The starting design was a helical minibinder of 74 residues, modelled with its first and third helices lying against a transglycosylase SLT domain-containing protein from a flowering plant (Magnoliopsida). All structures and outcomes described here were computed from predictions of the interface, and none was measured.

Target sequence: MQAVADIIVSRHFASKGIRPALLSALAEMSSMRFLDGIGPGSGIMGIPYQTALWLNKDIGFKAYKVKAMEDLSNPFLSMYFGTAYVSWLSQYEGRERTDEFVVQAYLRGPDNVNIQETGPLWVKFQRIVPSYEDLKKMNEGNCTIL

Starting binder sequence: STAARVRRILGNAAVLFPQAAEHIKREYDRRLGRVFRRAGRMSGDELVNAVYDVVEEVLIKMFNEQRERRRRNQ

The two are predicted to dock like this:
């Protein structure tokens, strides 16, 4: 997961400041997504097919193409379009958005972000994401204090 | 630095390759070999992009072949 995120971000989104750990945390949270109200996503990032198609055809994220739902079972395509959606949400309605908004909007849709329904998703993300940022710093089980 | 960028790309690829079929591994080694034989005539950015091309194309092929095997087995 994180290796795919690092490759995609570093090549296709280098200037965007998107952390691979954020994408890994979203992938983990998306595996629980059936409880959170967005329709079924495809692949490791859980991005819905119609969202990926729209990003590809209408918004212009074209490093890869999406022709059918099963294309998103490829981890690189799922990650590419998941990251593209994060990038698009970070400028939603022409405004630079915080990670707090972006995480909630990714999981529930940008029009459904509100403190009572989607705020708990942000709290959960904040608990998950440090483990992905800390994994690279721990080479052994007990030798590194980070 | 260019060397650090290349090492990072290859390190990430190495995490993903243990499951690769032998023809995928041979294609990867062959294509990387060609890139590194030409590296002295490339800028740093050109080298990094050439390494990315090999890694992404080979890994995409690997995962697509795995998907096709699962489809055939159903």

Helix 1 of the binder rested on the target's N-terminal helix, around Ala3, Asp6 and Ile7. Helix 3 ran from target Ser10, Arg11 and His12, across Tyr64 and Phe76, to Asn74 and Glu70. Each step mutated the best design so far, termed the current lead, and was compared with it.

The first step changed binder asparagine 49 to glycine and tyrosine 52 to glutamate, both in helix 3. Asn49 had only grazed target Arg11, whereas Tyr52 had lain against Ile7, Ser10 and Arg11 and hydrogen-bonded to Ser10. The pair was predicted to be highly detrimental to binding. The variant could not be placed reliably on the target. Loss of the aromatic ring or a helix loosened by glycine could have been responsible.

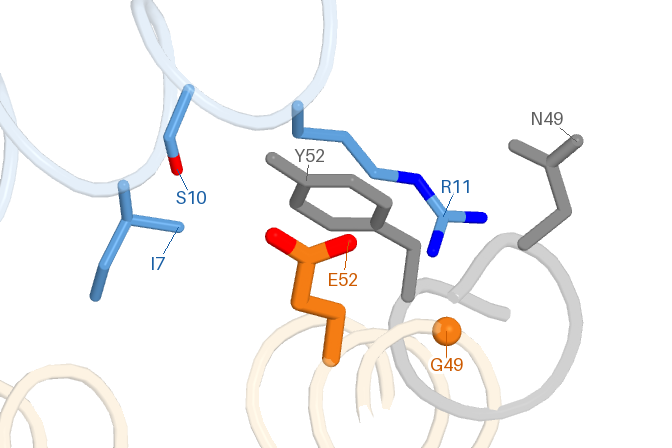
Tyrosine 52 to glutamate and asparagine 49 to glycine, with old side chains in gray, new ones in orange, and target Ile7, Ser10 and Arg11 in blue. Throughout, dashed lines are the polar contacts of just the one model drawn; the text follows the consensus of the predictions, so the two can differ.

The second step changed isoleucine 60 to histidine in binder helix 3. Ile60 had contacted target Tyr64 and Phe76 and shared a backbone hydrogen bond with Asn74. In predicted binding, the variant roughly matched the current lead, which was retained. His60 kept the backbone bond, added another hydrogen bond to Asn74 and settled against Asn74 and Leu77, while binder Asn49 gained a hydrogen bond to target Arg11. The new contacts may have offset the lost aromatic packing.

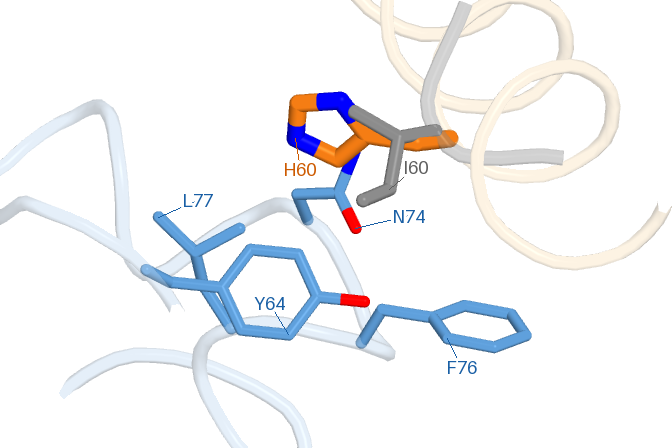
Isoleucine 60 to histidine, with target Tyr64, Asn74, Phe76 and Leu77.

The third step changed glutamate 56 to glutamine in binder helix 3. Glu56 had touched target Ile7, formed a salt bridge with Arg11 and hydrogen-bonded to His12 and Tyr64. This was a major setback for modelled binding, and no dependable pose emerged. Glutamine is similar in size but neutral, which suggested that the negative charge mattered.

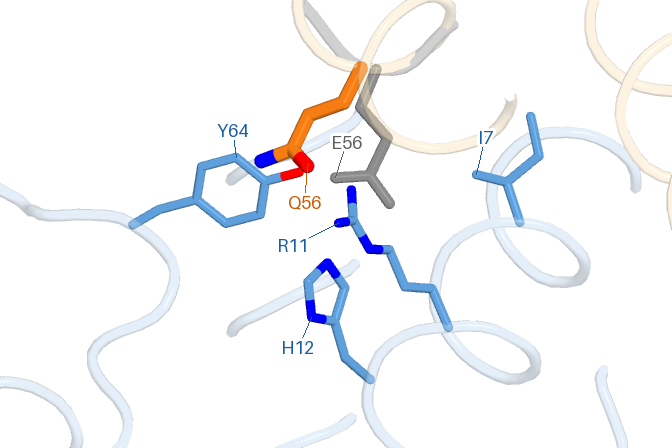
Glutamate 56 to glutamine, overlaid on the earlier pose beside target Ile7, Arg11, His12 and Tyr64.

The fourth step changed leucine 59 to histidine and asparagine 64 to isoleucine in binder helix 3. Leu59 had rested on target Phe76, and Asn64 had hydrogen-bonded to Asn74. Predicted affinity was severely compromised, and the binder's placement became uncertain. A polar ring beside Phe76 and the removal of a hydrogen-bonding amide were both plausible causes.

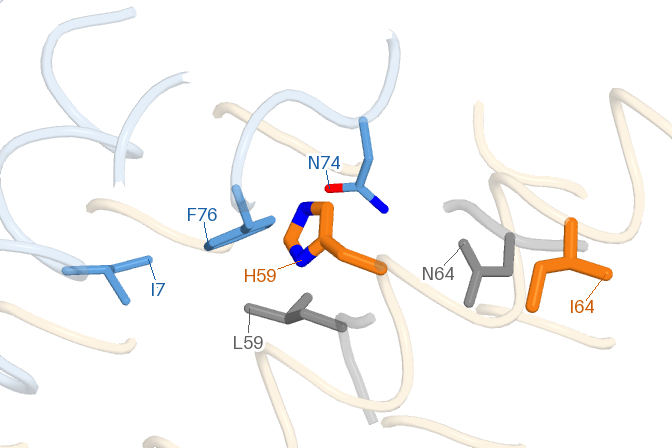
Leucine 59 to histidine and asparagine 64 to isoleucine, with target Ile7, Asn74 and Phe76.

The fifth step changed binder tyrosine 52 to glutamate and glutamate 56 to tyrosine, exchanging two residues that had both contacted target Ile7 and Arg11. The exchange seemed to diminish computed affinity sharply and left no credible docking geometry. The ring and the carboxylate were apparently not interchangeable across a helical turn.

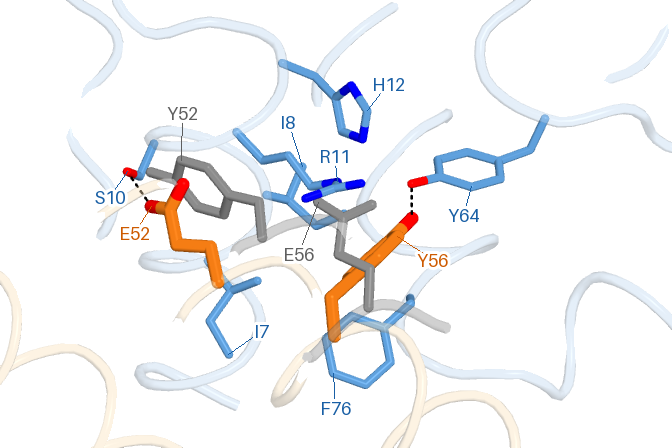
Tyrosine 52 to glutamate and glutamate 56 to tyrosine, with target residues including Ile7, Ser10, Arg11, His12 and Tyr64.

The sixth step changed binder glutamate 56 to alanine, at the position that had engaged target Arg11, His12 and Tyr64. The mutation was predicted to be very harmful to binding, and the complex could not be modelled with confidence. As with glutamine, the missing carboxylate was the likely reason.

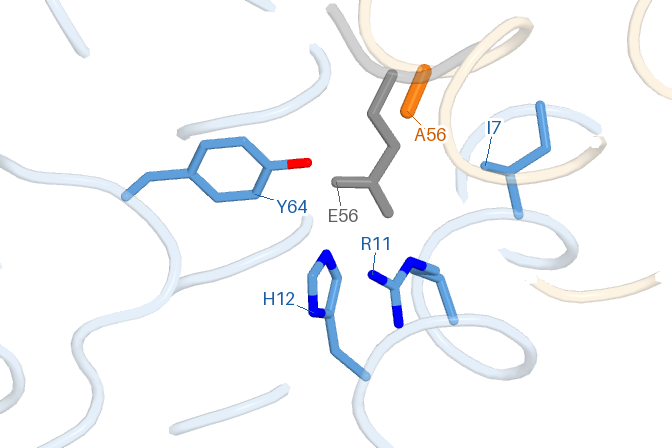
Glutamate 56 to alanine, with target Ile7, Arg11, His12 and Tyr64.

The seventh step changed phenylalanine 63 to leucine in binder helix 3, where the ring had covered target Pro75 and Phe76. The variant fell far short of the current lead in predicted binding and had no well-defined pose. Hydrophobicity alone seemed insufficient, perhaps because leucine lacks the reach and flat face of the ring.

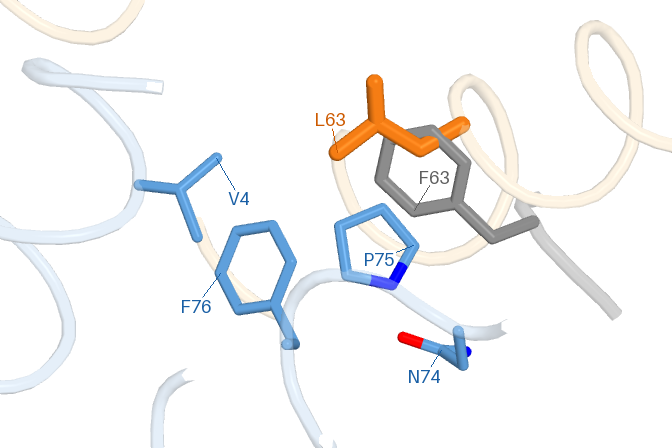
Phenylalanine 63 to leucine, with target Val4, Asn74, Pro75 and Phe76.

The eighth step changed binder leucine 59 to arginine, at a contact with target Phe76. This was a large setback for predicted binding, with no trustworthy placement. A long, charged side chain was probably hard to accommodate in these nonpolar surroundings.

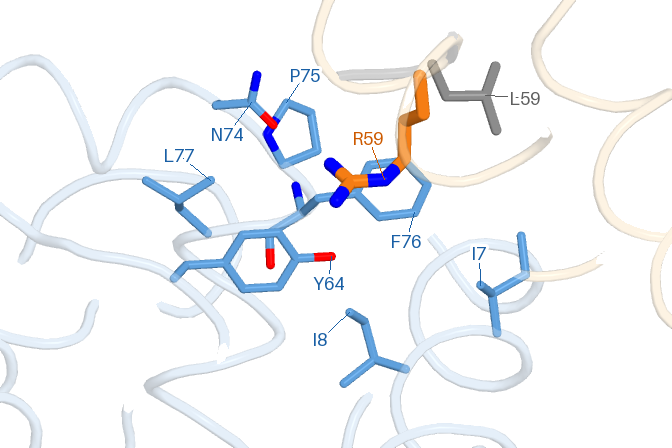
Leucine 59 to arginine, overlaid on the earlier pose near target Ile7, Tyr64 and Phe76.

The ninth step changed aspartate 53 to tyrosine and leucine 59 to tryptophan in binder helix 3. Asp53 had formed a salt bridge with target Arg11, and Leu59 had met Phe76. Expected affinity was greatly reduced, and the pose was unresolved. The lost charge pair, the bulk of tryptophan or both could have accounted for this.

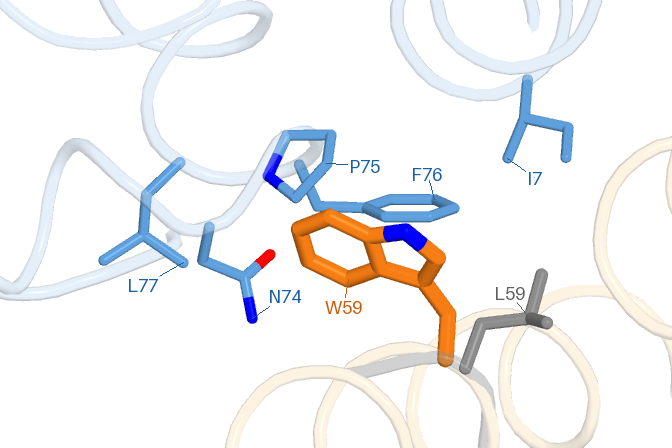
Leucine 59 to tryptophan, overlaid on the earlier pose near target Ile7, Pro75 and Phe76.

The tenth step changed binder asparagine 12 to leucine and isoleucine 60 to valine. Asn12, in helix 1, had nestled among target Ala3, Asp6 and Ile7 and hydrogen-bonded to Asp6, while Ile60 had touched Tyr64 and Phe76. Together the mutations appeared to weaken modelled affinity drastically, and no reliable complex resulted. Leucine's side chain cannot hydrogen-bond and valine offers less packing surface, so either may have contributed.

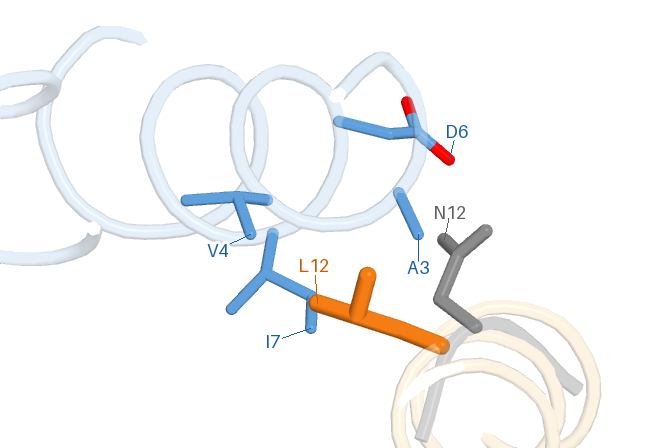
Asparagine 12 to leucine, overlaid on the earlier pose beside target Ala3, Val4, Asp6 and Ile7.

The eleventh step changed alanine 3 to leucine in binder helix 1, at a position with no persistent target contact. The mutation was predicted to be highly beneficial for binding, and the variant became the current lead. Leu3 likewise stayed off the target. Binder Asn49 gained a hydrogen bond to target Arg11, but that bond had also appeared in the second step without net benefit. The contacts therefore did not readily explain the gain, which might have reflected better packing within the binder.

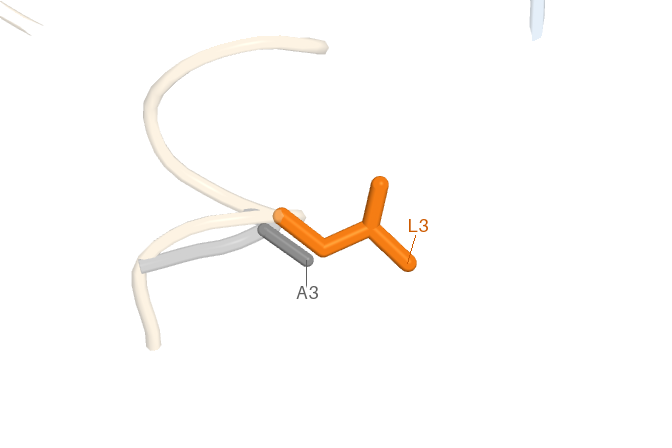
Binder alanine 3 to leucine, with no target residue near enough to be drawn.

The twelfth step changed binder asparagine 12 to serine, where the amide had lain among target Ala3, Asp6 and Ile7. The variant greatly underperformed the current lead in computed binding. Ser12 touched only Ile7, and binder Arg8 lost its salt bridge with target Asp6. Serine was probably too short to preserve the hydrogen bond to Asp6 and the packing around it.

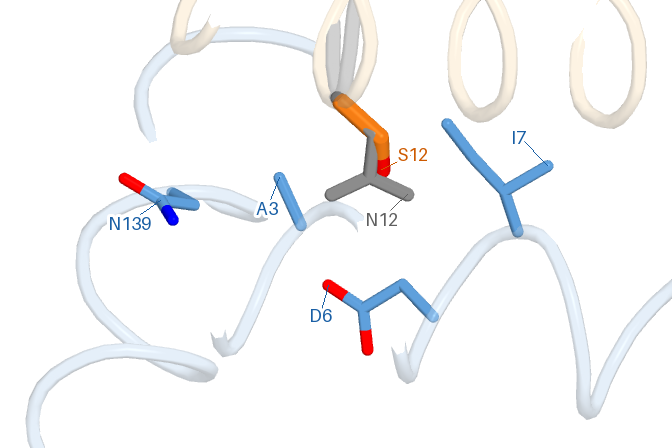
Asparagine 12 to serine, with target Ala3, Asp6, Ile7 and Asn139.

The thirteenth step changed phenylalanine 17 to tyrosine in binder helix 1. Phe17 had made no lasting contact with the target. This was an improvement for predicted binding and was carried forward alongside Leu3. Tyr17 made no lasting contact either, so the interface offered no explanation.

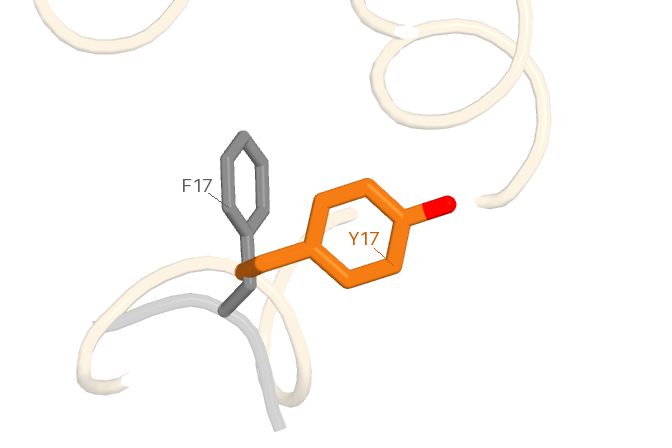
Phenylalanine 17 to tyrosine, with no target residue within drawing range.

The fourteenth step changed binder glutamate 56 to lysine and phenylalanine 63 to tyrosine. Glu56 had bonded to target Arg11, His12 and Tyr64 and touched Ile7 and Phe76, while Phe63 had covered Pro75 and Phe76. Predicted affinity was heavily compromised, with no convincing pose. Repulsion between lysine and target Arg11 would fit the earlier results at position 56, although the effect of the tyrosine hydroxyl was not isolated.

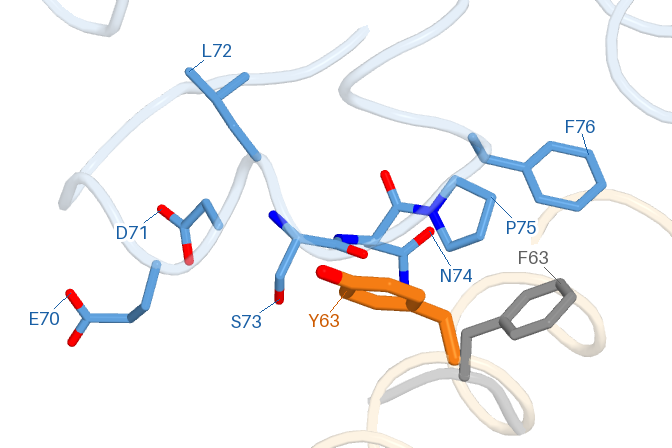
Phenylalanine 63 to tyrosine, overlaid on the earlier pose beside target Glu70 through Phe76.

The fifteenth step changed alanine 13 to leucine in binder helix 1. Ala13 had just brushed target Ile7. The mutation seemed to lower computed affinity steeply, and the binder could no longer be positioned with confidence. The larger side chain may have crowded a closely packed part of the interface.

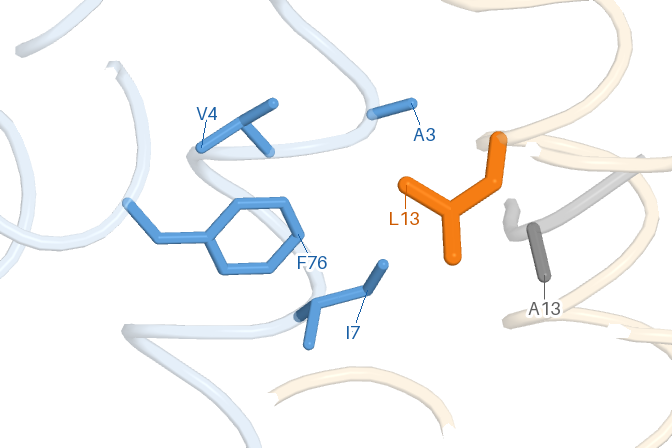
Alanine 13 to leucine, overlaid on the earlier pose beside target Ala3, Val4, Ile7 and Phe76.

The sixteenth step changed binder lysine 25 to arginine and leucine 59 to phenylalanine. Lys25, in helix 2, had lacked a stable target contact, and Leu59 had rested on target Phe76. The pair was predicted to benefit binding, and both mutations entered the current lead. Arg25 stayed off the target, while Phe59 kept the contact with Phe76. Binder Arg71 gained a salt bridge with target Glu70, and binder Leu10 lost contact with target Leu146. Packing between the two aromatic rings was a plausible contributor, but neither mutation was tested alone.

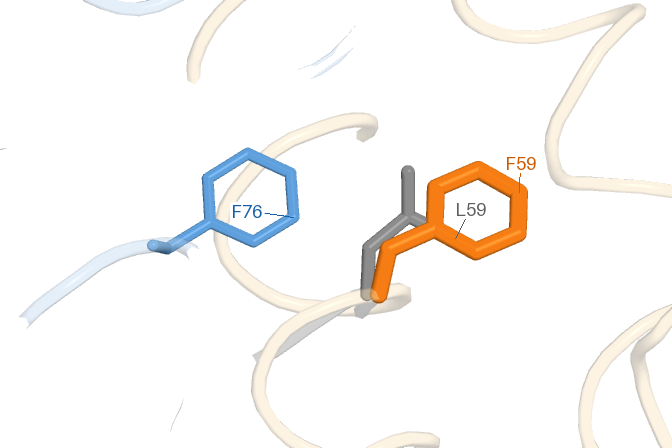
Leucine 59 to phenylalanine, with target Phe76.

The seventeenth step changed valine 55 to isoleucine in binder helix 3. Val55 had made only glancing contact with target Ile7. The variant ranked far below the current lead in predicted binding. Ile55 pressed against Ile7, binder Leu16 gained contact with target Ala3, and binder Arg67 hydrogen-bonded to the backbone of target Glu70. However, binder Arg8 lost both its salt bridge with target Asp6 and its proximity to the like-charged Lys136, and binder Asn12 lost contact with target Ala3. The added bulk may have shifted how helix 1 sat.

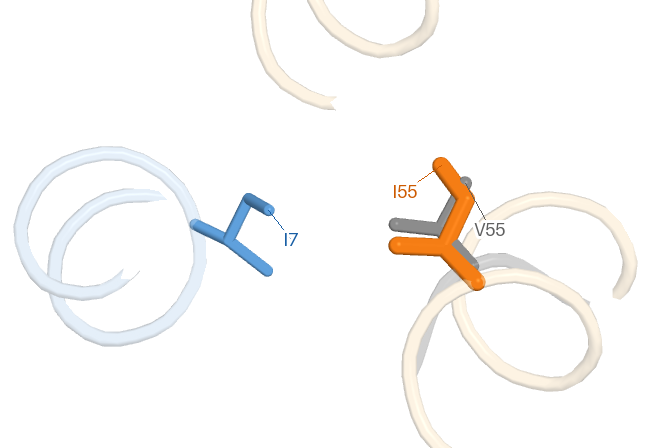
Valine 55 to isoleucine, with target Ile7.

The best design overall came from the sixteenth step and combined alanine 3 to leucine, phenylalanine 17 to tyrosine, lysine 25 to arginine and leucine 59 to phenylalanine. Its interface was confidently modelled, and it was predicted to bind far better than the starting design.

Final binder sequence: STLARVRRILGNAAVLYPQAAEHIRREYDRRLGRVFRRAGRMSGDELVNAVYDVVEEVFIKMFNEQRERRRRNQ

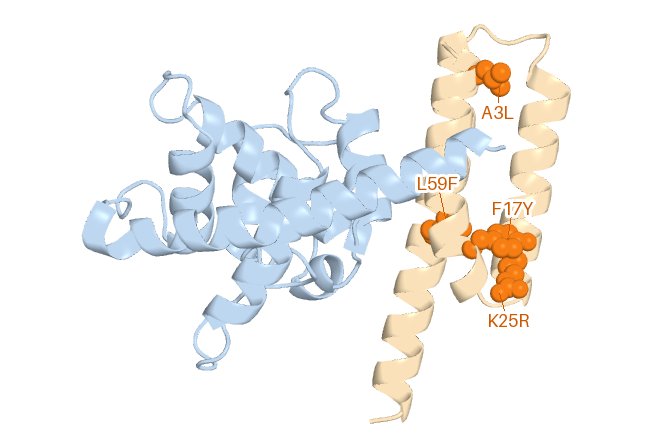
The whole final complex, with the target in pale blue, the binder in pale orange and the side chains that differ from the start as orange spheres.

Against this target, the predictions favored a binder with glutamate at position 56 to meet target Arg11, His12 and Tyr64, asparagine at 12 to bond with target Asp6, and phenylalanine at 63 over target Pro75 and Phe76. Leucine or phenylalanine suited binder position 59, and position 60 accepted isoleucine or histidine. Binder Tyr52, Asp53 and Asn64 supplied further polar contacts, although they were mutated only in pairs with other changes. Away from the interface, Leu3 and Tyr17 were favored for reasons the contacts did not reveal. The predictions disfavored removing the charge at binder position 56, placing arginine at 59, shortening the side chains at 12 or 63, and adding bulk at 13 or 55 beside target Ile7.